# An antibody Fv against a stress-response A/B barrel protein

The target, a stress-response A/B barrel domain-containing protein from Geodermatophilaceae: MLRHVVLFTWTEDTDPATRAATIAALRRLPEEVGGMTSFAIGPDLGLREGNAHTALVADFPDEEAYRGYATDERHLAVIAEHVTPHLAARSAVQYEVPTP

The starting antibody: VH: QVQLVESGGGVVRPGRSLRLSCAASGFRFFIYSMNWVRQAPGKGLEWVAYILIFGEKMYYRDSVKGRFTISRDDSKNTLYLQMNSLRTEDTAVYYCARTELLINSKGRFSFVMDVWGLGTTVTVSS VL: DIVMTQSPLSLSVTPGEPASISCRSSQSILKNGKSNKLDWYLQKPGHSPQLLIYLGSTRFSGVPDRFSGSGSGTEYTLKISRVEAEDVGVYYCMQPLQFPYTFGQGTKLEIK

The site was a largely helical stretch of the target from Y66 to T84, continuing through a loop at L87 into a strand at A88 to R90. The heavy chain loops covered most of it, while two light chain lysines reached target E73.

All structures and outcomes described here were predicted by computation, and none was measured. Antibody residues are marked heavy or light and numbered sequentially along each chain. Each design was compared with the template it was made from, meaning the best design up to that point.

## Heavy CDR-H2 and its neighbours

The first design combined heavy F54D and K57L, and computed binding went down sharply. In the template, heavy F54 lay against target L87 and R90, and heavy K57 against target T71. The variant could not be placed reliably. Exchanging a packed ring for a small charged group was a plausible cost, although either replacement could have contributed.

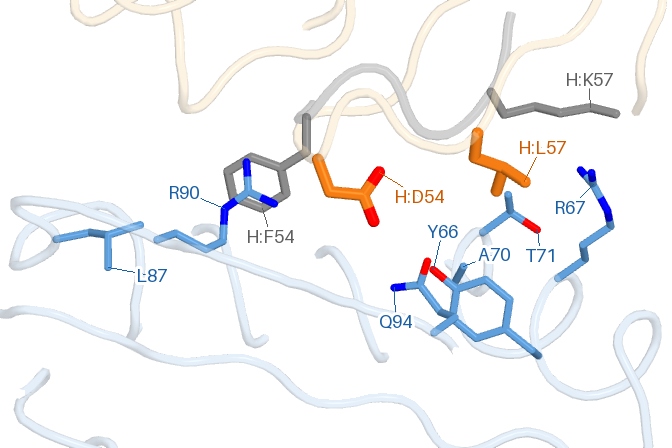
Heavy F54D and K57L, with old side chains in gray, new ones in orange, and target residues including T71, L87 and R90 in blue. Each close-up shows one of several predicted models, with close polar atoms joined by dashes; the text goes by what most predictions agree on, which may be fewer bonds.

Heavy K57F, made alone, was computed to be favorable. The lysine had touched only target T71, whereas the phenylalanine spread across R67, A70 and T71. A flat ring probably covered these adjacent helical turns better than a flexible chain, and it removed a positive charge near target R67. This design became the template.

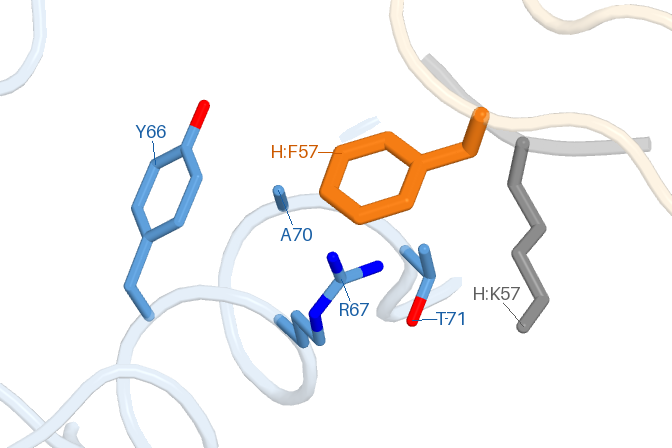
Heavy K57F beside target Y66, R67, A70 and T71.

For heavy L52E with heavy F111N, the predicted effect was strongly negative. Heavy L52 had rested on target L76, and heavy F111, in CDR-H3, on target E73, L76 and A77. No dependable binding geometry emerged, perhaps because both greasy partners of target L76 had become polar.

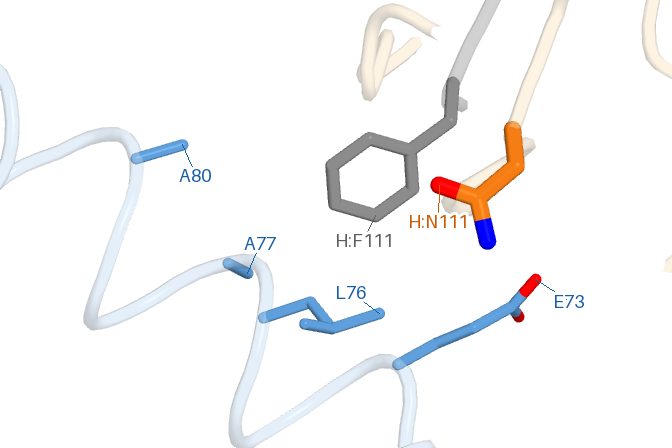
Heavy F111N with target E73, L76, A77 and A80.

Computed binding went down with heavy F54L and light K31R. The leucine still reached target R90 but no longer L87, while the arginine preserved the salt bridge to target E73. Heavy F111 also gained a contact with target A80. The shorter reach of leucine seemed the likelier cause, but the pair was not separated.

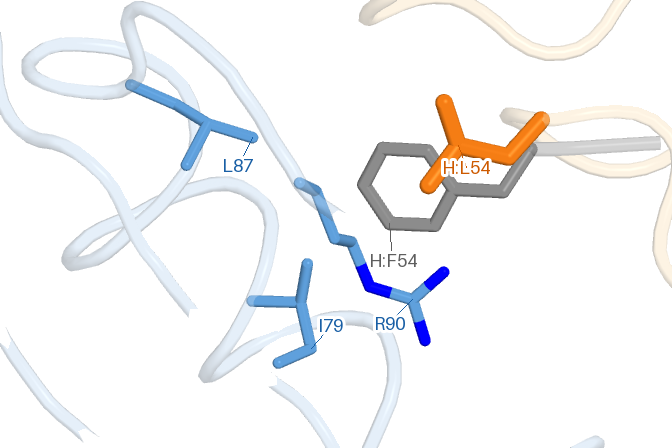
Heavy F54L near target I79, L87 and R90.

## The heavy loops along the helical face

Heavy F57K together with heavy I103K was computed to be unfavorable. The restored lysine gave up target R67 and A70, keeping only T71. In CDR-H3, heavy K103 formed a salt bridge with target E81, which the isoleucine had simply leaned against. The new ion pair apparently could not make up for the lost ring.

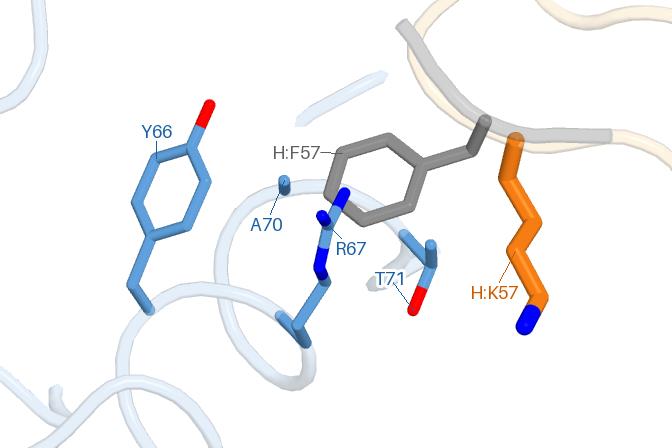
Heavy F57K opposite target Y66, R67, A70 and T71.

The next design carried heavy F30S and F109W, and its predicted effect was strongly negative. Heavy F30 in CDR-H1 had covered target L87, and heavy F109 had lain along target E73, R74 and A77. Serine may have left a gap, or tryptophan may have crowded the helix, but the modelled complex was too uncertain to tell.

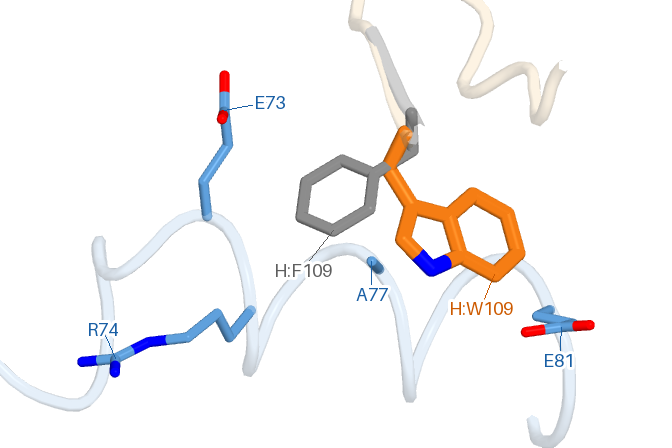
Heavy F109W, laid onto the template's pose, with target E73, R74, A77 and E81.

With heavy R28T and F111T, computed binding went far down. Heavy R28 had hydrogen-bonded to the backbone of target T84 and L87, and the much shorter threonine held no lasting contact. Heavy T111 only grazed target E73, where the ring had covered E73, L76 and A77.

The neighbours shifted too. Heavy L52 moved from target L76 to A70 and T71, heavy I53 picked up target L76, heavy F57 lost target T71, and heavy L101 lost target A80. This suggested that the face had reseated around the smaller side chains.

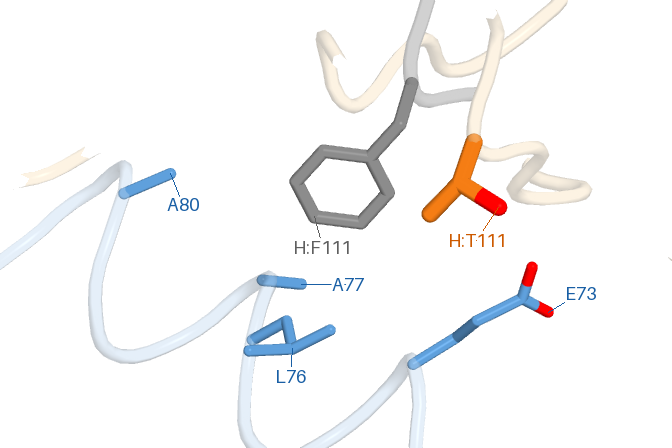
Heavy F111T beside target E73, L76, A77 and A80.

## Polar contacts and the packing around them

Pairing heavy E56I with light K37V was computed to be highly unfavorable. Heavy E56 had hydrogen-bonded to target Y66, and light K37 had formed a salt bridge with target E73. Neither hydrocarbon side chain could supply such an interaction, which may explain why the variant found no convincing position.

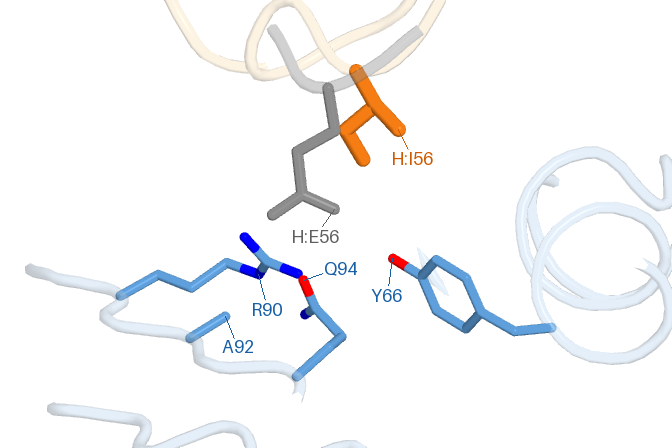
Heavy E56I among target Y66, R90, A92 and Q94.

Light K37Y alone had a negative predicted effect. Tyrosine still reached target E73, but through a hydrogen bond instead of a salt bridge. Heavy F111 also lost its contact with that glutamate, and heavy I103 its contact with target E81. A positive charge seemed to suit this position better than a bulky neutral donor.

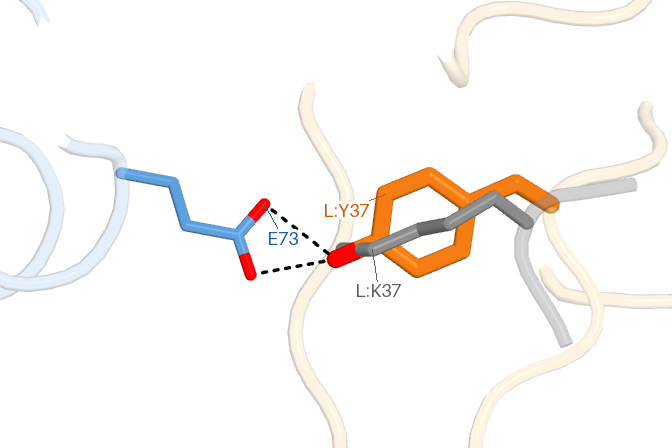
Light K37Y facing target E73.

Heavy I103T left computed binding essentially unchanged, and the template was retained. Threonine gave up the isoleucine's contact with target E81, while heavy L101 slipped off the same residue and heavy F111 off target A77. Hydrocarbon packing against this glutamate was presumably worth little.

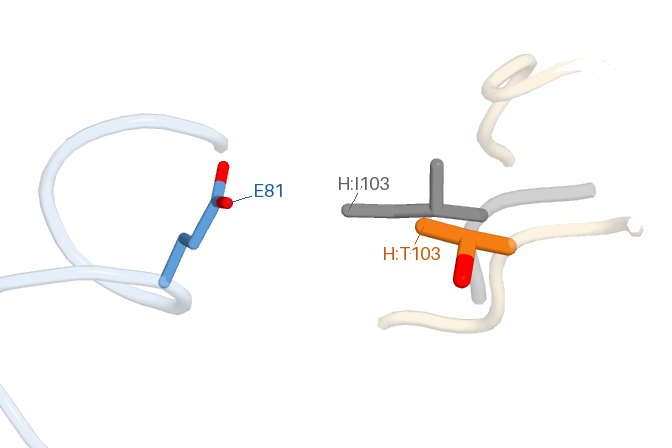
Heavy I103T next to target E81.

When heavy F54G was combined with heavy F111W, computed binding went down steeply, and no trustworthy pose remained. Glycine removed the ring that had met target L87 and R90, and probably loosened CDR-H2. Tryptophan enlarged the ring seated on target E73, L76 and A77. Lost packing and excess bulk were both possible causes.

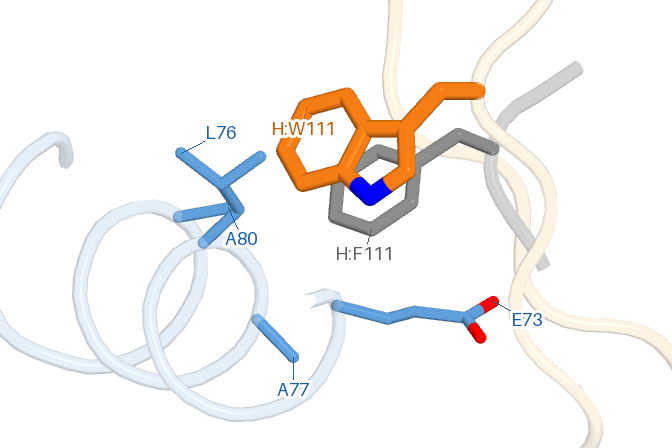
Heavy F111W with target E73, L76, A77 and A80.

## CDR-H1 and CDR-L1

Heavy F30W with light N32D had a positive predicted effect. Where phenylalanine had touched only target L87, tryptophan extended onto A88 and A89 in the strand. Light position 32 had no persistent target contact before or after. The broad indole lying over small alanines was the more visible explanation, though an indirect contribution from the aspartate remained possible. Both replacements entered the template.

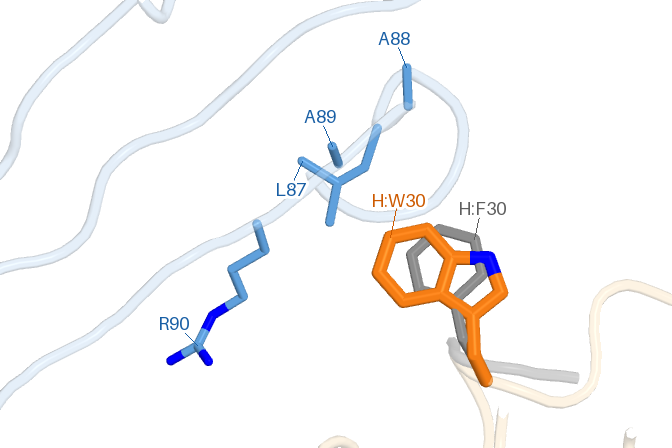
Heavy F30W alongside target L87, A88, A89 and R90.

Heavy L102A and light K31S came next, and computed binding went up. Neither leucine nor alanine at heavy position 102 engaged the target consistently, and the serine gave up the lysine's salt bridge to target E73 without replacing it. The contacts did not explain the gain. Both replacements were carried forward.

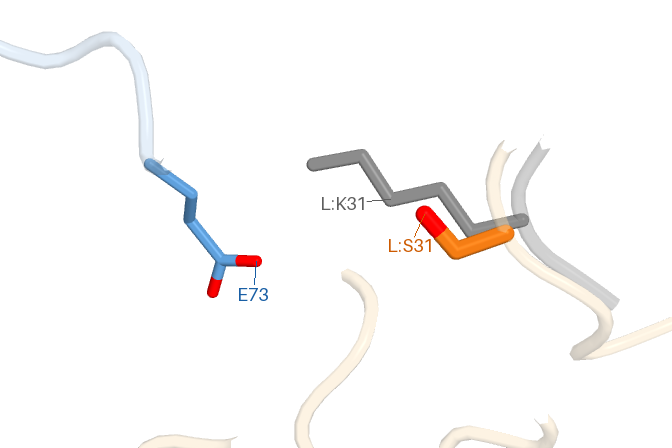
Light K31S near target E73.

## The strand edge and the helical patch

Heavy W30L with heavy F57D was computed to be very unfavorable. The two rings had covered target L87 to A89 and target R67, A70 and T71, respectively, and without them the antibody's placement was unresolved. Leucine offered less surface, and aspartate was probably a poor match for the methyl groups of target A70 and T71, despite the nearby arginine.

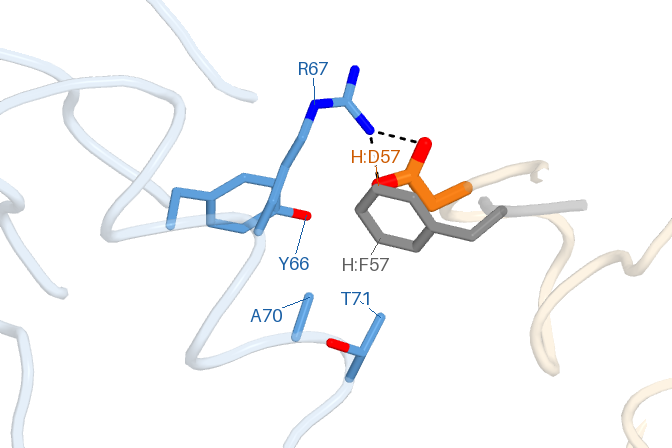
Heavy F57D beside target Y66, R67, A70 and T71.

For heavy W30V by itself, the predicted effect was large and negative. Valine kept none of the tryptophan's contacts with target L87, A88 and A89. Being hydrophobic was apparently insufficient here, since the side chain also had to reach the surface.

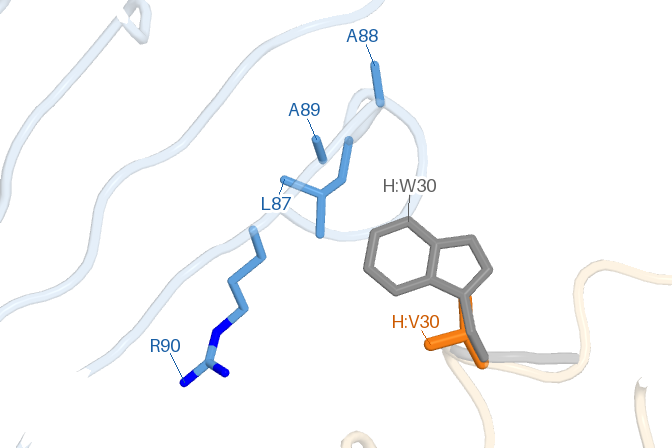
Heavy W30V opposite target L87, A88, A89 and R90.

Computed binding went down with heavy Y59F and F111L. Heavy F59 settled against target T71, which the tyrosine had only brushed. Heavy L111 touched target E73 and L76, whereas the ring in this template had covered L76 and A77. Losing the cover on target A77 may have mattered, but that contact had also gone in the neutral heavy I103T design, so the cause remained uncertain.

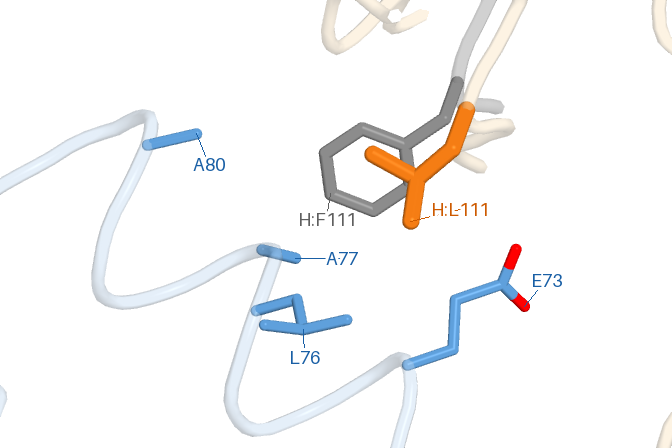
Heavy F111L among target E73, L76, A77 and A80.

## The whole interface

The best design carried heavy F30W, K57F and L102A with light K31S and N32D. Its computed binding was far above that of the start, and its interface was modelled with confidence.

Its sequence: VH: QVQLVESGGGVVRPGRSLRLSCAASGFRFWIYSMNWVRQAPGKGLEWVAYILIFGEFMYYRDSVKGRFTISRDDSKNTLYLQMNSLRTEDTAVYYCARTELAINSKGRFSFVMDVWGLGTTVTVSS VL: DIVMTQSPLSLSVTPGEPASISCRSSQSILSDGKSNKLDWYLQKPGHSPQLLIYLGSTRFSGVPDRFSGSGSGTEYTLKISRVEAEDVGVYYCMQPLQFPYTFGQGTKLEIK

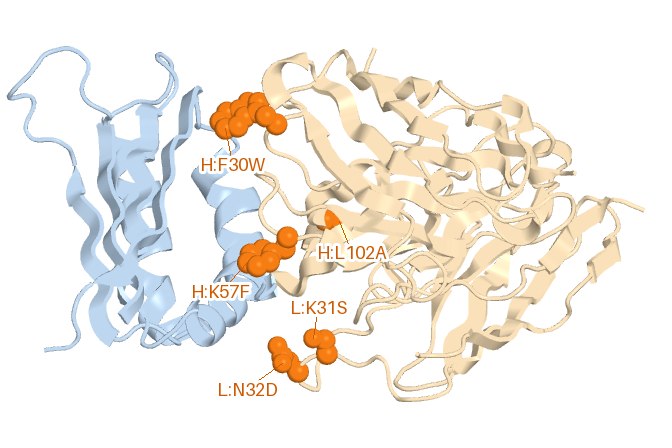
The final complex, with the target in pale blue, the antibody in pale orange, and side chains that differ from the start as orange spheres.

The predictions favored a broad aromatic side chain at each end of the site: tryptophan at heavy 30 over target L87 to A89, and phenylalanine at heavy 57 over target R67, A70 and T71. They also preferred lysine to tyrosine at light 37, opposite target E73. Single replacements supported the importance of all three positions.

Between the ends, the favored surface was hydrophobic, with heavy L52, L101, F109 and F111 gathered around target L76, A77 and A80. Heavy F54 lay on target R90, and heavy R28 bonded to the backbone of target T84 and L87. Evidence for these was less direct, since heavy L101 was never varied and the others changed only in pairs. Heavy position 103 tolerated threonine, and the best design did without the salt bridge from light 31.

On these predictions, a binder should avoid shrinking the aromatic anchors, putting polar groups into the hydrophobic centre, or removing the charge at light 37. Neither a larger ring nor an extra salt bridge was a dependable way to raise computed binding.